# A nanobody against YueH, change by change

The starting design is a nanobody that sits mainly against helices of a YueH family protein from Bacillaceae. All structures and binding outcomes here are computed, and none is measured.

Target sequence: MKIRKNFLEGLEQKVFIYENKKEEFFVIAVPDIQWSYSFTYEEEHMQTKLMQSLKERIAPETAEILSSRILQWTTEM

Starting design: QVQLQESGGGLVQAGGSLRLSCAVSGIIFSSSVMYWYRQAPGKQRELVAIIGSLGLTDYADSAKGRFTISRDNTKNTVYLQMDNLKPEDTAVYYCNAFWASRSYWGQGTQVTVSS

Predicted complex (target, then binder):
């Protein structure tokens, strides 16, 4: 599990990234906004799906940045 | 074909300024999230700054207050204004575009800050 830092509206937010390589999925958690999401390696259109879920918690433009960072981070693992 | 071309790097004295540019083609630039990363010799590549498609910005701690990311959608170009440069800012700076759930990288531009 890796912890990444993101800033939302000027506040530092921790982003927890769990990867299960055996079962080929991720779990993402951002406790400061009470949000989590899980997805598999083969899911498509992931930025759209992440943004759709995130927009219930944070502004659309913030969700764009956070979703893109999450997906960048999962490619680094 | 997607292309990202960085420019504006060079040698500068500590306390000086540089402005990096990255010209982008082959994507819908106005819908992209743009990044600047840097990598010093022997170190891991690290995030410097982010700008979303609507202009929202975010910065690494090392860049806050000194660096400014901006974009010009009419020129398909992202910029990094670097002020009050320090020797520890010496690195290859990379432009990165996130678009259509994919990441695209430039070749990098060297920034060297002398003490």

Numbering is sequential along each chain, rather than by an antibody scheme. In the binder's CDR1, V33 rests on target E64 and S68, while Y35 hydrogen-bonds to target S68 and the R69 backbone. In CDR2, I50 and L56 cover target I65, S53 hydrogen-bonds to target E64, and D58 forms a salt bridge with target R69. In CDR3, F98 lies against target Q47, S68, L71 and Q72, and the binder's N96 and S103 both hydrogen-bond to that Q72.

## CDR2 and the aromatic side chains

Q: What would you expect S53T/F98Y to do to binding, if anything?

A: Predicted binding weakens greatly. The changes add a methyl group beside target E64 and a hydroxyl to the ring near target L71. The variant has no reliable pose, so contacts cannot explain the loss. The start remains the running best.

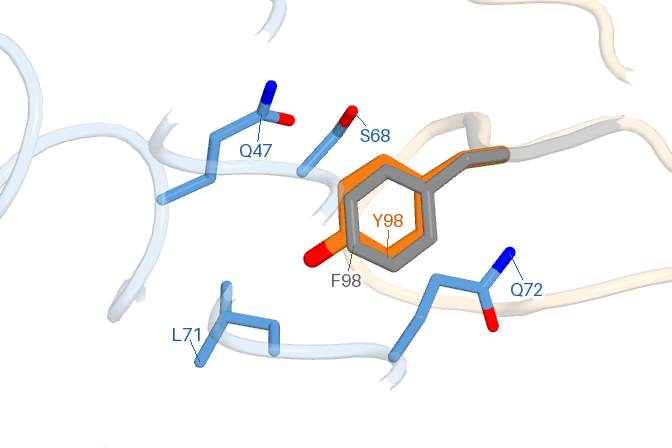
F98Y overlaid on the earlier pose near target Q47, S68, L71 and Q72, with the old side chain gray, the new one orange and target residues blue. Here and below, any dashes link polar atoms that lie close in one sampled model; the text goes by what most predictions agree on, which may be fewer bonds.

Q: True or false: G52A/S53T/F98Y would cost the binder some binding.

A: True, the predicted loss is large. A52 rests on target E64, but the pose shifts: T53 bonds to target Q47 instead of E64, and Y98 lies against target L71 and T75. Losing the E64 hydrogen bonds may contribute.

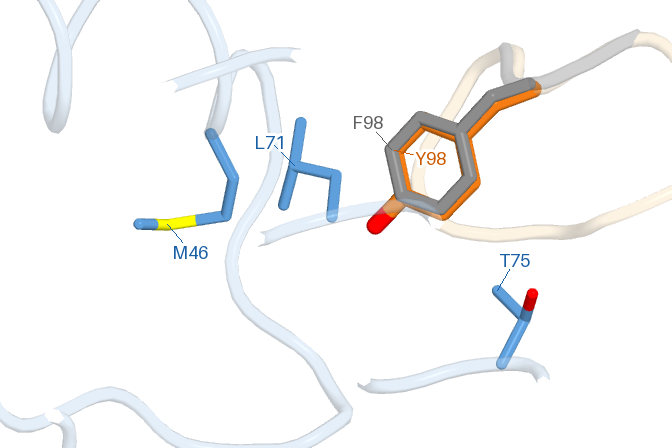
F98Y in the new pose, with target M46, L71 and T75.

Q: If the binder carried Y35H/F98Y, would binding get stronger?

A: No, predicted binding stays about the same. In a shifted pose, the smaller H35 keeps the bond to target S68 but leaves R69 and Q72. Y98 reaches target M51 and hydrogen-bonds to T48. Gains and losses seem to balance, and the start is kept.

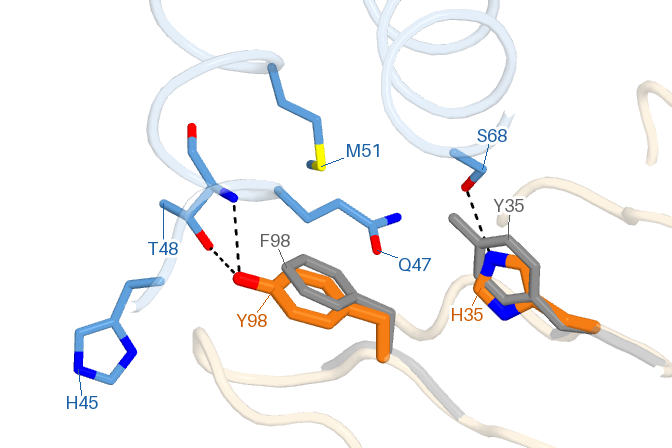
Y35H/F98Y in the new pose, with target Q47, T48, M51 and S68.

Q: How would you expect G52A/F98Y to affect binding?

A: Modelled binding falls sharply. A52 rests on target E61 and I65, Y98 bonds to target T48, and the CDR2 backbone gains bonds to target E61. However, binder V33 leaves target S68, Y35 loses its bond to target R69, and D58 leaves target F7. The contacts do not show why this trade is so costly.

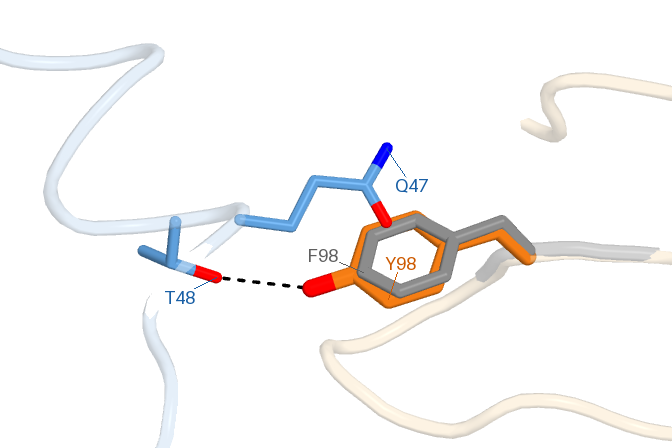
F98Y in the new pose, with target Q47 and T48.

## Along the target helix from E61 to Q72

Q: True or false: G52Y/S103V would reduce binding.

A: True, predicted binding drops steeply, with no dependable pose. G52 only grazes target E64 and I65, but a tyrosine there may find too little room. Valine also lacks the hydroxyl that S103 offers target Q72.

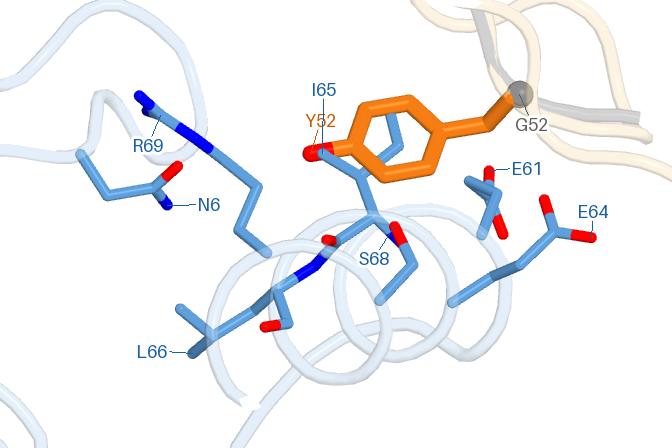
G52Y overlaid on the earlier pose, near target E61, E64, I65 and S68.

Q: Would Y59L/N96F/S103K make binding stronger?

A: No, computed binding is far weaker, and the pose is uncertain. Y59 has no steady target contact, whereas N96 and S103 both bond to target Q72. A phenyl ring and a long lysine may fit poorly in place of these short polar groups.

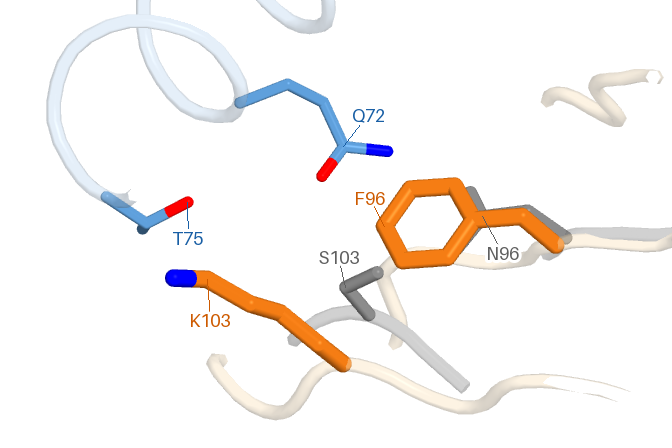
N96F/S103K overlaid on the earlier pose, near target Q72 and T75.

Q: What effect, if any, would you expect from S31K/I50Q/L54R?

A: Predicted binding is much weaker, with no convincing pose. S31 and L54 only brush the target's acidic E61/E64 patch, where positive charge might seem welcome. I50, though, lies against target I65 and R69, and a polar glutamine may spoil that packing. The three effects cannot be separated.

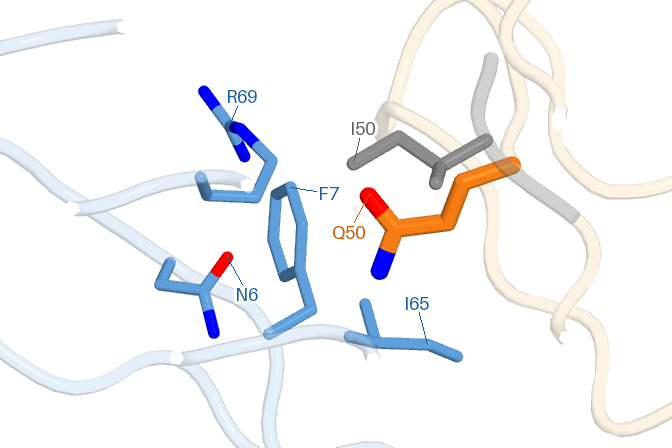
I50Q with target N6, F7, I65 and R69.

Q: True or false: the binder would lose binding with Y35L/S103N.

A: True, the modelled loss is large, and no clear pose emerges. Leucine cannot replace the hydrogen bonds from Y35 to target S68 and R69, and asparagine may not meet target Q72 as S103 does.

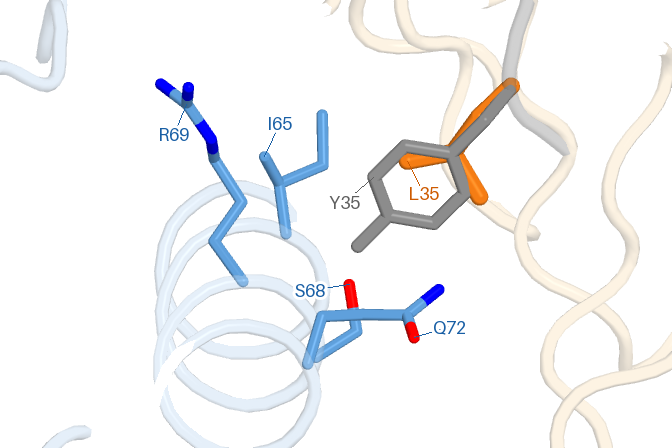
Y35L overlaid on the earlier pose, near target I65, S68, R69 and Q72.

Q: With S53P/L56F/S101A, would the binder hold more tightly?

A: No, predicted binding is far weaker, without a trustworthy pose. Proline has neither the backbone NH nor the hydroxyl that S53 offers target E64. Phenylalanine may also crowd the place L56 fills against target E61, T62 and I65. S101 makes only glancing contact in the running best.

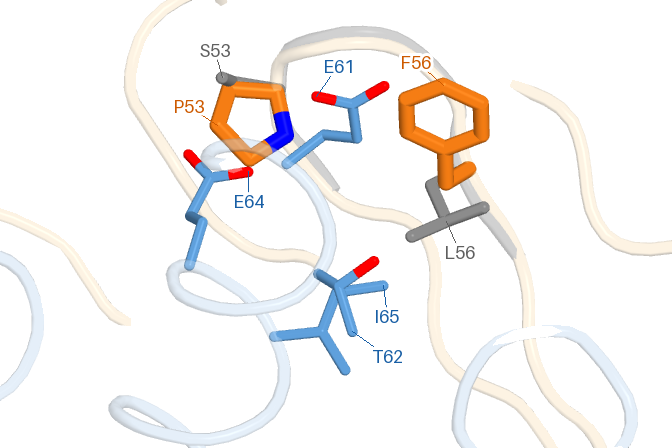
S53P/L56F overlaid on the earlier pose, near target E61, T62, E64 and I65.

Q: What would you expect Y35H/L54K to do to binding?

A: Predicted binding strengthens, making this the running best. The pose shifts, with H35 keeping the bond to target S68 and framework L47 settling on target Q72. Where L54 hardly reaches the target, K54 lies against E61, and the backbone of binder residues 53 to 55 bonds to that glutamate. Lysine plausibly suits this acidic patch, although no salt bridge appears and neither change is tested alone.

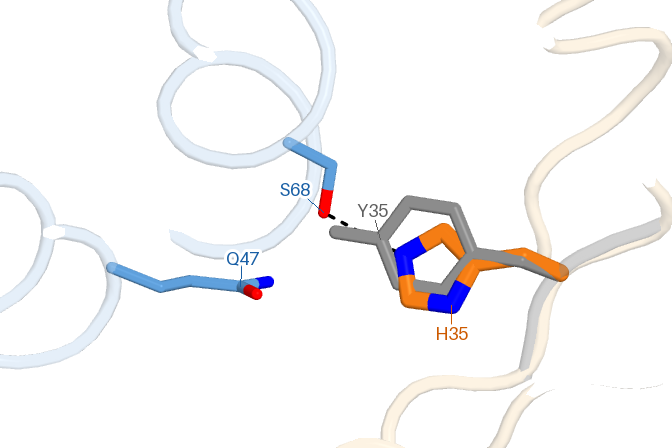
Y35H in the new pose, with target Q47 and S68.

## The CDR2 loop and the CDR3 edge

Q: True or false: adding G52P/S101I/S103T would cost binding.

A: True, computed binding falls far below the running best. P52 presses on target E61, E64 and I65, but neighboring S53 loses its bonds to both glutamates, perhaps because proline distorts the loop. I101 loses the bond S101 now makes to target T48, while position 103 still only skims target Q47.

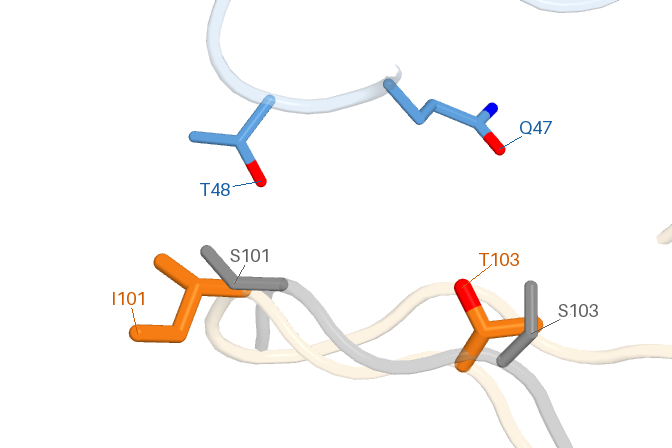
S101I/S103T with target Q47 and T48.

Q: If the binder carried L56V/D58S, would binding improve?

A: No, it is predicted to weaken. V56 still touches target E61 and I65, but the backbone bonds from binder residues 53 to 56 to E61 disappear. S58 exchanges the salt bridge with target R69 for a hydrogen bond. Valine branches close to the backbone and may unsettle the loop.

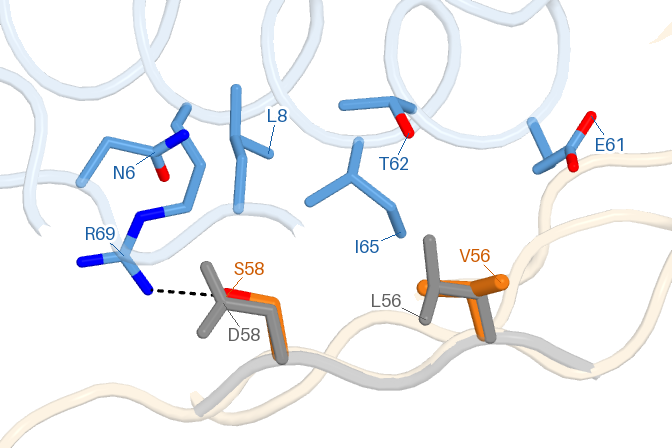
L56V/D58S with target L8, E61, I65 and R69.

Q: How would you expect binding to respond to G52A/D58S/F98Y?

A: Modelled binding strengthens, and these changes join Y35H/L54K in the running best. A52 fits against target E61, E64 and I65, which glycine only grazes. S58 touches target I65 and hydrogen-bonds to R69, so the salt bridge appears dispensable. Y98 adds contact with target M51 and bonds to the side chain and backbone of T48. G52A/F98Y fares badly on the starting design, so its value seems to depend on the accompanying changes.

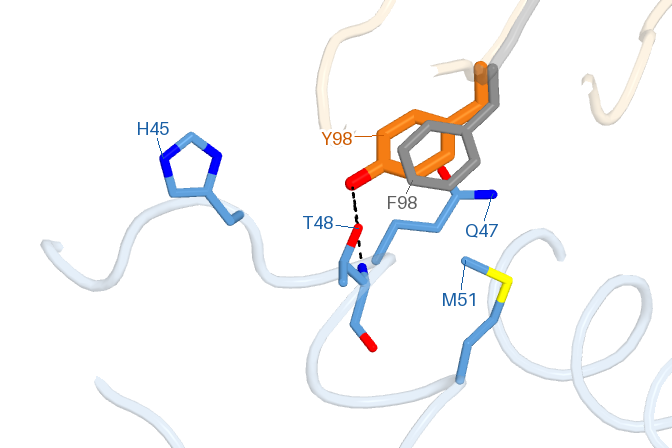
F98Y with target H45, Q47, T48 and M51.

Q: True or false: S53A/L56A would sacrifice some binding.

A: True, the predicted loss is severe, with no reliable pose. The alanines remove the hydroxyl that bonds to target E64 and most of the side chain covering target E61 and I65. Either loss could loosen CDR2.

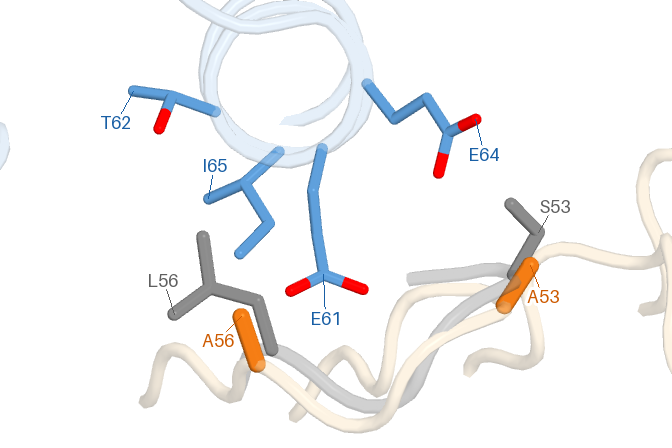
S53A/L56A with target E61, T62, E64 and I65.

Q: Would I50R/S101T strengthen binding?

A: No, computed binding weakens greatly, and the pose is unresolved. I50 rests on target I65 and R69, so arginine would probably put one positive charge beside another. Threonine keeps a hydroxyl but may crowd the contacts S101 makes with target H45 and T48.

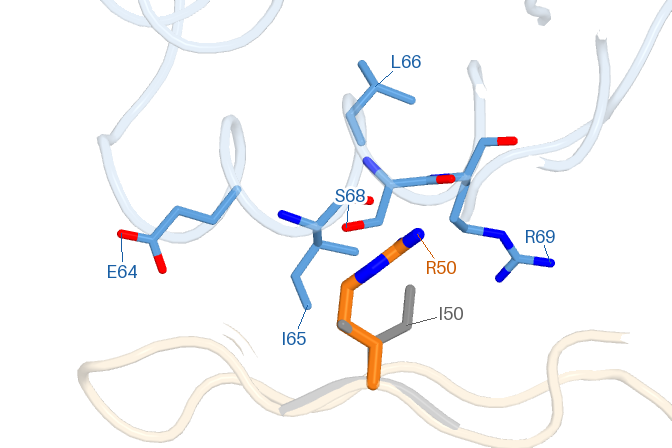
I50R overlaid on the earlier pose, near target E64, I65, S68 and R69.

Q: What would you expect from S53T/S58N?

A: Predicted binding strengthens, and both changes enter the running best. T53 keeps serine's bonds to target E64 and adds packing against it. The longer N58 retains target I65 and R69 while reaching N6 with a hydrogen bond. Framework L47 gains contacts with target S68 and R69, although A52 leaves target I65 and Y59 loses a backbone bond to target R69. S53T also appears in much poorer variants of the start, so threonine may suit only this setting.

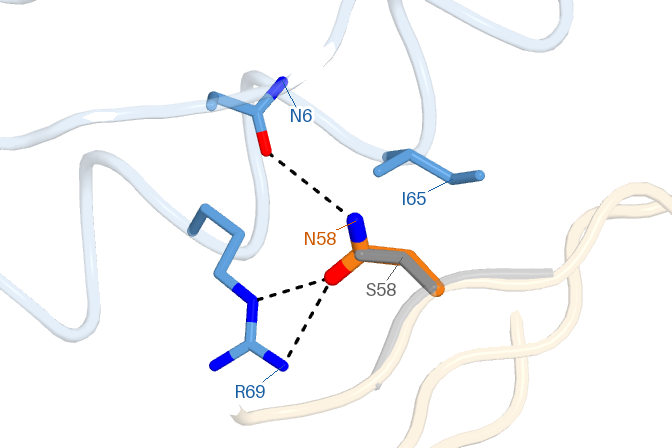
S58N with target N6, I65 and R69.

## The whole interface

The best design overall carries Y35H/G52A/S53T/L54K/D58N/F98Y. It has a confidently modelled interface and is predicted to bind far better than the start.

Final design: QVQLQESGGGLVQAGGSLRLSCAVSGIIFSSSVMHWYRQAPGKQRELVAIIATKGLTNYADSAKGRFTISRDNTKNTVYLQMDNLKPEDTAVYYCNAYWASRSYWGQGTQVTVSS

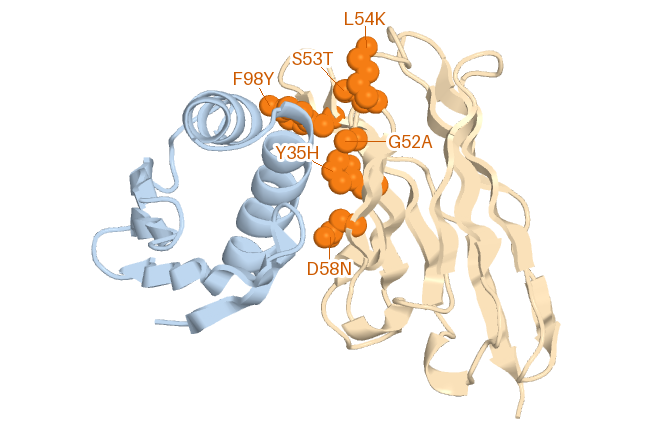
The final complex, with the target pale blue, the binder pale orange and side chains that differ from the start as orange spheres.

Because the changes come in groups, preferences at single positions are inferences. The predictions favor a CDR2 loop whose backbone bonds to target E61 and E64, with a small residue at binder position 52, a hydroxyl at 53 and lysine at 54. They favor aliphatic I50 and L56 over target I65, and a neutral polar side chain at 58 that reaches target N6 and R69.

Elsewhere, they favor a hydrogen-bonding ring at binder position 35 facing target S68, with framework Q44, R45 and L47 meeting the target between S68 and E76. In that pose, the binder's Y98 and S101 offer hydroxyls to target T48.

The predictions disfavor combinations that put proline at binder position 52 or 53, a large ring at 52, glutamine or arginine at 50, or alanine, valine or phenylalanine at 56. The same goes for those that remove side-chain hydrogen bonding at 35, 53 or 101.